# Mutating a nanobody against a DUF1659 domain-containing protein

The target, a DUF1659 domain-containing protein from Lysinibacillus: MANENFLHATLRLKYVEGYNEQNEPTFTTKSYRNIAKTHSVEDLVAVAQGMASLSSQALAGIEKQETSELT

The starting nanobody, numbered sequentially along the chain: QVQLVESGGGLVQPGGSLRLSCVASGFTSGVANMNWFRQAPGKEREFVAGVLWLTGITYYADSVKGRFTVSRDDAKNTVYLQMNSLKPEDTGVYYCKRDSVRDDDYLWGQGTQVTVSS

This is the structural model for those sequences.
């Protein structure tokens, strides 16, 4: 019988760094490791938006990456 | 399966208008950064306009600023490009591109032809 064991999660926030000569946005990413499994998507989005409200850069994306082992 | 479908292209006279649509399907939500590119024959694909989904911030190439407007309908997972005051140099195949948070995770539509000639 197969099982999934959560190992860790990372929350990544993508910000607009600037605009190139064609006015296309360029981006930078901030990563927050060791995110607990128990947080809802709604909580993580609220935290990301709260962090973004402290930045002069516009938030362009939010990603959660989870890693698990299968046994 | 995930896909982008452009529509609304056609033949129009200089000074005319067209509205392009890009429908995203196969996603739980169509939320992502959506961009319009165009390619004239024998030229490289060039950026036209786009929108950041989370904030609604729009941005435009200098050649189209003031003439083109990006808008979206979240309920329909659709992004629009309203093209006004069209010029012959606007002729080309228009593509929508969906970008995720990851740099290497993007999707292109098949394109829709826009021809501006008298």
């Amino acid at each position: 019988m197969a099982n999934e064991n959560f190992l860790h999660a990372t929350l990544r926030l993508k910000y607009v760094e600037g605009y190139n000569e064609q006015n296309e946005p360029t981006f930078t990413t901030k990563s927050y490791r060791n995110i607990a499994k128990t947080h809802s998507v709604e909580d993580l989005v609220a935290v990301a938006q709260g962090m973004a409200s402290l930045s002069s850069q516009a938030l362009a994306g939010i990603e959660k990456q989870e890693t698990s082992e299968l046994t | 399966q995930v896909q982008l479908v452009e529509s609304g292209g056609g033949l129009v006279q200089p000074g005319g208008s067209l509205r392009l649509s890009c429908v995203a399907s196969g996603f739980t939500s169509g939320v992502a950064n959506m961009n319009w590119f165009r390619q004239a024959p024998g030229k490289e694909r060039e950026f036209v306009a786009g929108v950041l989904w989370l904030t609604g911030i729009t941005y435009y190439a200098d050649s189209v600023k003031g003439r083109f407007t990006v808008s979206r309908d979240d309920a329909k997972n659709t992004v629009y490009l309203q093209m006004n005051s069209l010029k012959p140099e606007d002729t080309g195949v228009y593509y929508c591109k969906r970008d995720s948070v990851r740099d290497d995770d993007y999707l292109w539509g098949q394109g829709t032809q826009v021809t501006v000639s008298s």

All structures and binding effects described here are computed predictions, not measurements.

## 1. p.Asn33Leu and p.Val101Phe

Introduced together into this binder, p.Asn33Leu and p.Val101Phe are a predicted improvement for binding. In CDR1, Asn33 gives up a hydrogen bond to the backbone of target Ala60, and the leucine rests against target Phe27 instead. In CDR3, Phe101 keeps the valine's contacts with target Lys14, Gly61 and Glu63, lets go of Ile62, and reaches Phe27 and Ala60. Binder residues 100 and 101 both lose backbone hydrogen bonds to Lys14.

Covering the hydrophobic surface around target Phe27 seems to outweigh the lost hydrogen bonds, although we cannot divide the credit between the mutations. Both enter the parent sequence, the design on which subsequent mutants are built.

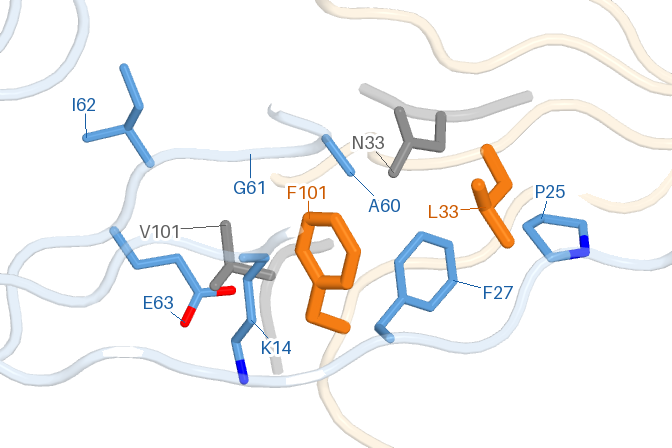
Binder mutations p.Asn33Leu and p.Val101Phe, with old side chains in gray, new ones in orange, and target residues including Lys14, Phe27 and Ala60 in blue. Here and below, any dashes link polar atoms that lie close in one sampled model; a bond that most other predictions lack is treated as absent in the text.

## 2. p.Ile57Tyr

Under p.Ile57Tyr, the predicted affinity moves sharply downward. Ile57, in CDR2, only grazes target Tyr19 and Ala58, and the mutant cannot be placed reliably on the target. The ring may be too bulky here, but such light contacts do not explain so large a loss. Ile57 stays.

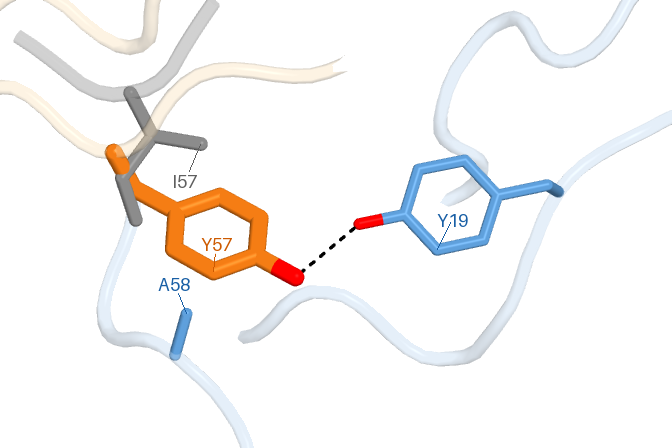
Binder mutation p.Ile57Tyr beside target Tyr19 and Ala58.

## 3. p.Phe101Gln

Modelling p.Phe101Gln against the target places it below the parent sequence. The phenylalanine spans target Lys14, Phe27, Ala60, Gly61 and Glu63, whereas glutamine merely brushes Lys14. Binder Leu52 also slips from target Ala60 to Val16. A polar amide is presumably a poor substitute for a ring lying across this stretch of strands, and Phe101 is kept.

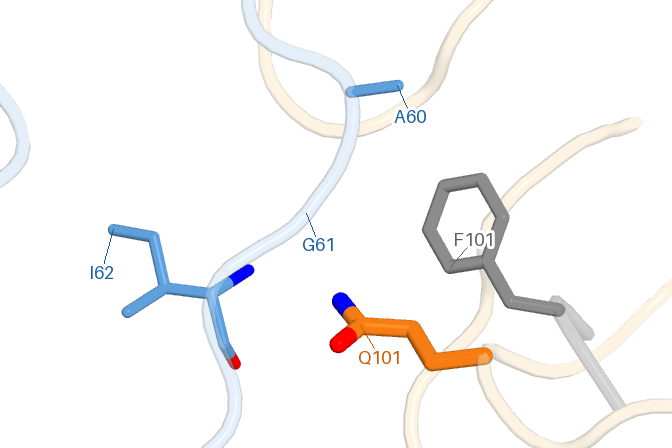
Binder mutation p.Phe101Gln near target Ala60, Gly61 and Ile62, with the parent laid onto the new pose.

## 4. p.Leu54Val and p.Tyr59Leu

The combination of p.Leu54Val and p.Tyr59Leu is a major predicted setback for binding. In the parent's CDR2, Leu54 lies along target Leu59 through Ile62, where a loop enters a strand, and Tyr59 sits against target Tyr19 and Pro25. The mutant has no dependable pose. Valine shortens one side chain and leucine removes the other's ring, so either could leave a gap. Neither is adopted.

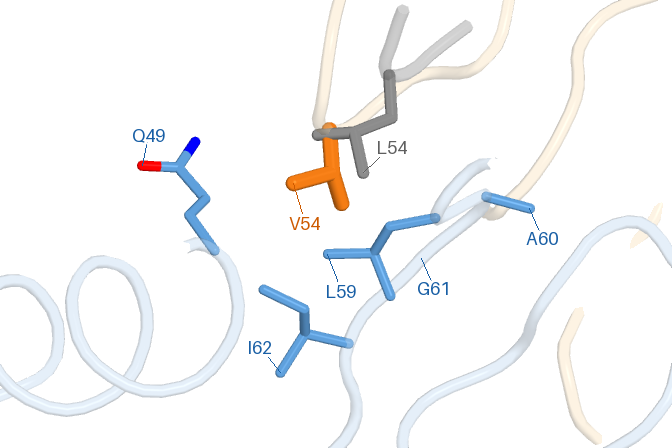
Binder mutation p.Leu54Val beside target Leu59, Ala60, Gly61 and Ile62.

## 5. p.Leu52Glu

With p.Leu52Glu, the computed affinity falls steeply. Leu52 in CDR2 leans on target Phe27 and Ala60, and with glutamate no convincing complex forms. Neither target side chain can compensate a carboxylate, so the cost of burying a charge is a likely cause. The parent sequence keeps its leucine.

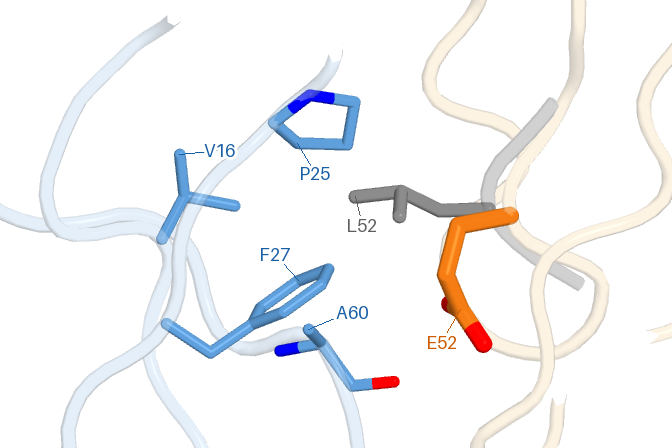
Binder mutation p.Leu52Glu near target Phe27 and Ala60, with the mutant laid onto the parent's pose.

## 6. p.Leu54Phe and p.Tyr59Phe

The prediction for p.Leu54Phe with p.Tyr59Phe ranks below the parent sequence. Binder Phe54 retains target Leu59 and Ile62 and reaches Gln49, but leaves Ala60 and Gly61. Binder Phe59 meets target Tyr19 and Pro25 just as the tyrosine does. Elsewhere, binder Phe101 gains a backbone hydrogen bond to target Lys14, and binder Leu52 loses target Ala60.

The altered packing makes position 54 the likelier culprit, though the missing hydroxyl at 59 may also matter. Both mutations are dropped.

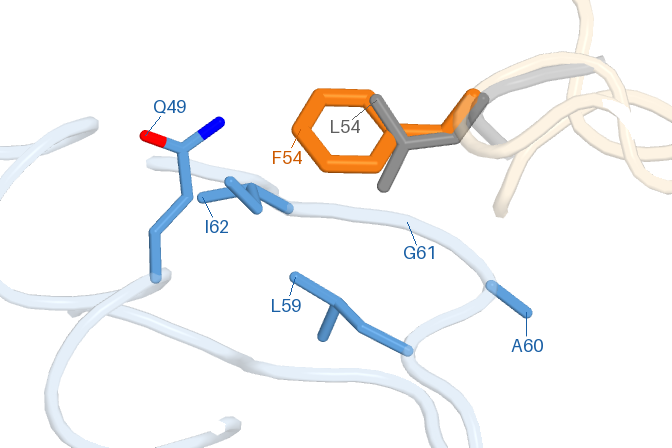
Binder mutation p.Leu54Phe among target Gln49, Leu59, Ala60 and Ile62.

## 7. p.Leu52Ser and p.Ile57Val

Introduced as a pair, p.Leu52Ser and p.Ile57Val are expected to set binding back severely. The pose shifts: binder Ser52 leaves target Phe27 and Ala60 to contact Ala58 and hydrogen-bond to the backbone of Leu59, while binder Val57 also settles on Ala58. Binder Val31 picks up target Ala60 and Gly61, and binder Leu33 trades target Phe27 for Val16. Framework Phe47 loses target Glu24, and binder Leu54 loses target Ala60.

The new contacts apparently cannot replace the old arrangement around Phe27. That would fit a need for a hydrophobic residue at 52, although the valine may contribute. The parent sequence stands.

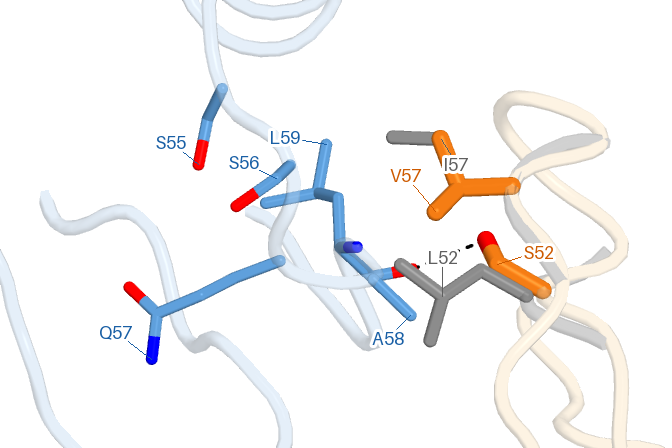
Binder mutations p.Leu52Ser and p.Ile57Val by target Ala58 and Leu59, with the parent laid onto the new pose.

## 8. p.Leu54Ile and p.Tyr59Trp

Under p.Leu54Ile and p.Tyr59Trp, the modelled affinity drops a long way, and no trustworthy pose remains. Isoleucine branches nearer the backbone than leucine and may fit poorly along target Leu59 through Ile62. Tryptophan may equally be too large for the site at target Tyr19 and Pro25. We cannot separate these effects, and neither mutation goes forward.

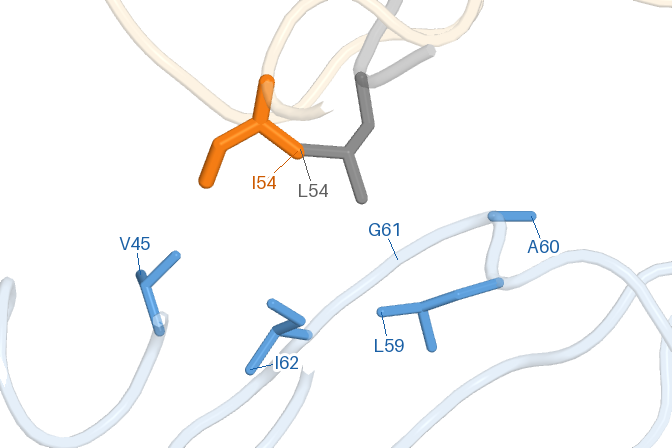
Binder mutation p.Leu54Ile alongside target Leu59, Ala60, Gly61 and Ile62.

## 9. p.Leu54Arg

Computed against the target, p.Leu54Arg lands far below the parent sequence. The mutant yields no credible docking, and this time position 54 alone is responsible. The leucine's target partners, Leu59 through Ile62, are nonpolar and probably ill suited to a long, charged side chain. Leu54 remains.

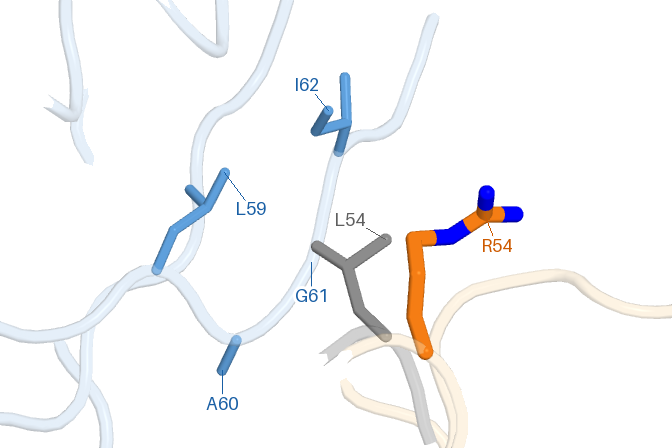
Binder mutation p.Leu54Arg near target Leu59 through Ile62, with the mutant laid onto the parent's pose.

## 10. p.Tyr59Asn and p.Phe101Met

Together, p.Tyr59Asn and p.Phe101Met are a large setback for predicted binding. Two rings go at once, one from target Tyr19 and Pro25 and the other from the surface between target Lys14, Phe27 and Glu63, leaving the pose uncertain. Since even glutamine at 101 permits a complex, I suspect the small, polar Asn59 more, without being able to prove it. Both are discarded.

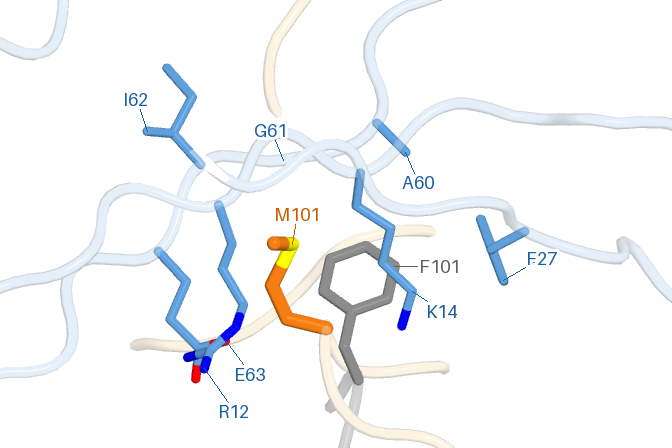
Binder mutation p.Phe101Met among target residues including Lys14, Phe27, Gly61 and Glu63.

## 11. p.Tyr59Trp and p.Phe101Trp

With p.Tyr59Trp and p.Phe101Trp, the expected affinity moves far downward. Both positions stay aromatic, yet the model finds no reliable placement against the target, suggesting that ring size and shape matter too. Trp59 also appears in the unplaced mutant 8, but each time with a second mutation, so its role is unresolved. The parent sequence keeps Tyr59 and Phe101.

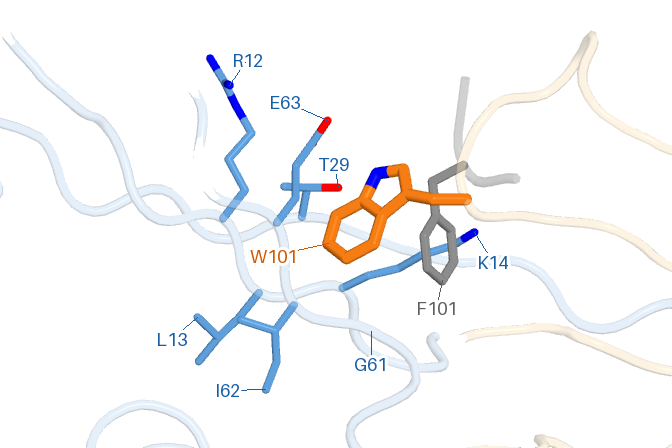
Binder mutation p.Phe101Trp near target Arg12, Lys14, Ile62 and Glu63.

## 12. p.Thr55Ile

The calculation puts p.Thr55Ile far beneath the parent sequence. Thr55 in CDR2 makes only glancing contact with target Leu59. Isoleucine packs against it properly, but binder Leu54 loses its own hold on that residue. The neighbors may be competing for one partner, though this exchange hardly accounts for the size of the loss. Thr55 is retained.

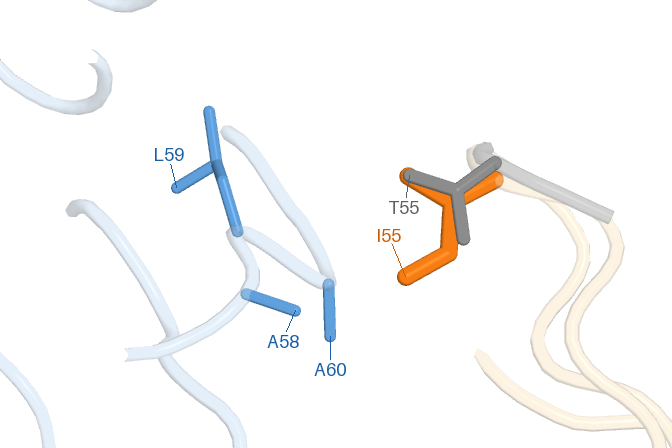
Binder mutation p.Thr55Ile next to target Ala58, Leu59 and Ala60.

## 13. p.Leu33Gly and p.Phe101Val

Introduced into the parent sequence, p.Leu33Gly and p.Phe101Val are a predicted setback for binding. Gly33 makes no lasting contact, and Val101 lies on target Arg12 and Gly61 through Glu63, away from Lys14, Phe27 and Ala60. Binder Ala32 gains target Ala60 and framework Phe47 gains target Asn23, while binder Leu52 moves from Ala60 to Val16 and binder Leu54 loses Gly61.

Both mutated positions thus abandon target Phe27, roughly reversing the gain in packing seen in mutant 1, which plausibly explains the result. Neither change is kept.

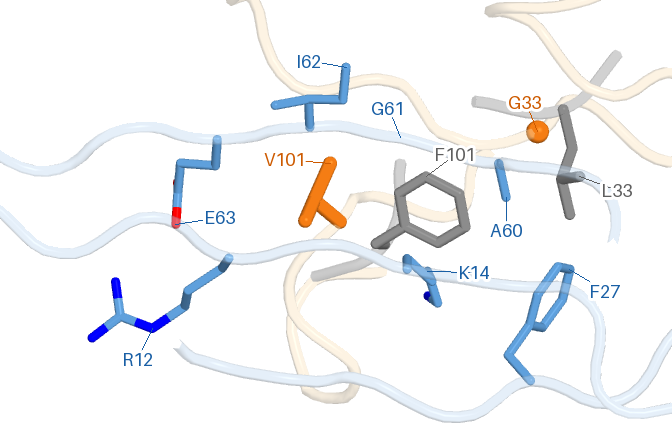
Binder mutations p.Leu33Gly and p.Phe101Val near target Arg12, Lys14, Phe27 and Ala60.

## 14. p.Asp99Glu and p.Phe101Ile

Under p.Asp99Glu and p.Phe101Ile, the computed affinity moves downward. CDR3 residue 99 has no stable target contact in either form. Ile101 covers target Gly61 through Glu63 and makes a backbone hydrogen bond to Lys14, but no longer packs against Lys14, Phe27 or Ala60. Binder Asp103 gains a salt bridge with target Lys14, and binder Leu52 and Leu54 rearrange as in mutant 13.

The added polar bonds seem not to repay the loss of the ring, although Glu99 could act indirectly on the loop. The parent sequence is unchanged.

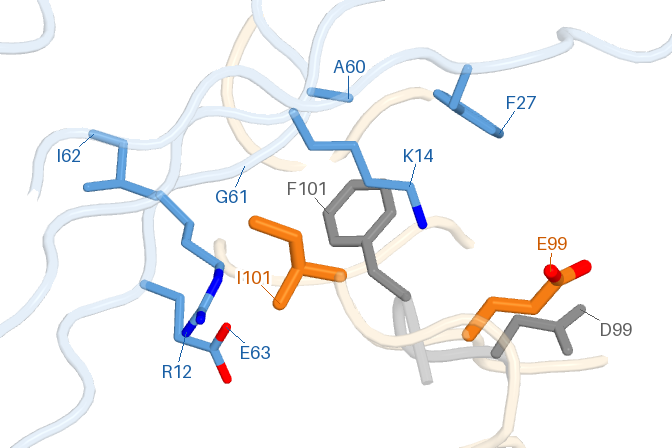
Binder mutations p.Asp99Glu and p.Phe101Ile, shown with target Lys14, Phe27 and Gly61 through Glu63.

## 15. p.Ala32Leu

Modelling p.Ala32Leu places it above the parent sequence. In CDR1, the alanine has no persistent target contact, whereas leucine reaches target Lys14, Phe27 and Ala60. Binder Phe101 releases Phe27, adds target Arg12 and Ile62, and forms a backbone hydrogen bond to Lys14. Binder Leu52 and Leu54 give up target Ala60 and Gly61, respectively.

Leu32 appears to fill spare room on the hydrophobic patch, letting Phe101 settle further across the neighboring strands. As a lone mutation it earns the credit, and it joins the parent sequence.

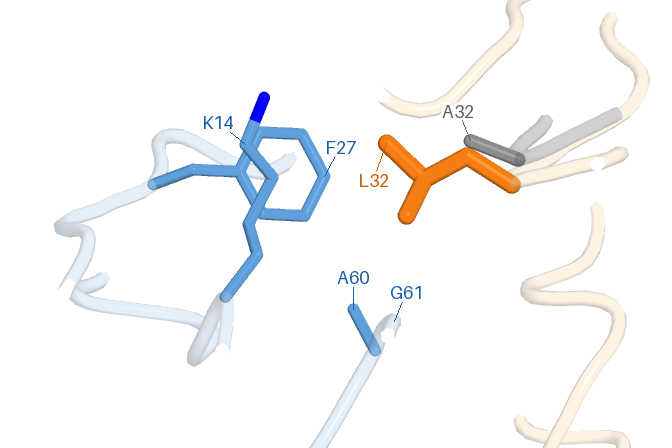
Binder mutation p.Ala32Leu with target Lys14, Phe27, Ala60 and Gly61.

## 16. p.Tyr59Arg

Introduced into this binder, p.Tyr59Arg is a heavy predicted setback for binding. Arginine keeps target Tyr19, loses Pro25, and hydrogen-bonds to both the backbone and side chain of Asn23. Meanwhile, binder Tyr60 loses its backbone hydrogen bond to Asn23, binder Leu52 leaves target Phe27, and framework Phe47 moves from target Glu24 to Asn23. Binder Leu33 gains target Pro25 and binder Leu54 gains target Ile62.

The new hydrogen bonds seem to come at the expense of the ring's fit on Pro25 and the packing around it. Tyr59 stays.

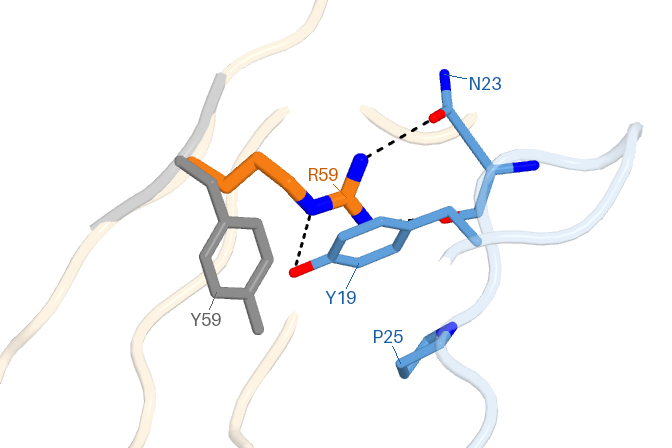
Binder mutation p.Tyr59Arg by target Tyr19, Asn23 and Pro25, with the parent laid onto the new pose.

## What the target wants from a binder

The best design is mutant 15, carrying p.Ala32Leu, p.Asn33Leu and p.Val101Phe. It is predicted to bind far better than the starting nanobody, with a confidently modelled interface.

Its sequence: QVQLVESGGGLVQPGGSLRLSCVASGFTSGVLLMNWFRQAPGKEREFVAGVLWLTGITYYADSVKGRFTVSRDDAKNTVYLQMNSLKPEDTGVYYCKRDSFRDDDYLWGQGTQVTVSS

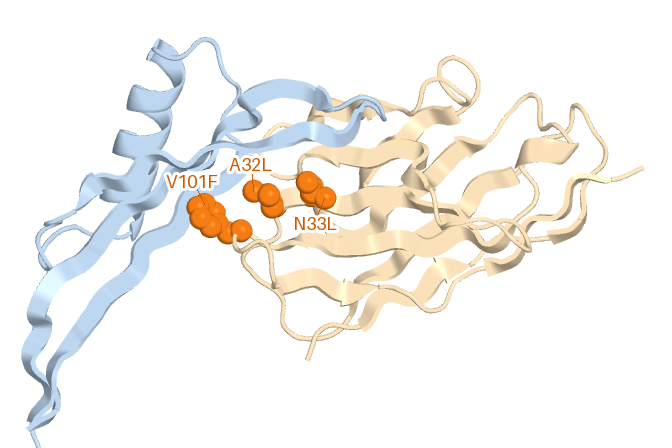
The final complex, with the target in pale blue, the binder in pale orange, and side chains that differ from the start as orange spheres.

The predictions favor hydrophobic coverage of target Phe27, supplied by binder leucines 32, 33 and 52, with Leu32 also reaching target Lys14 and Ala60. At binder position 101 they favor phenylalanine, lying across target Arg12, Lys14 and Gly61 through Glu63. CDR2 does best with Leu54 against target Leu59 and Ala60, and with the medium-sized ring of Tyr59 against target Tyr19 and Pro25, although most alternatives at these two positions come only from double mutants.

Polar contacts complete the modelled interface. Target Lys14 takes a backbone hydrogen bond from binder Phe101 and a salt bridge from binder Asp103. In the framework, Asp62 and the Tyr60 backbone hydrogen-bond to target Asn23, while Phe47 rests on target Glu24.

The predictions argue against the charged residues tried at binder positions 52, 54 and 59, against trading hydrophobic packing for extra hydrogen bonds, and against enlarging the lightly engaged Thr55 and Ile57. Added bulk is favored where it appears to fill unused space, as it does beside target Phe27.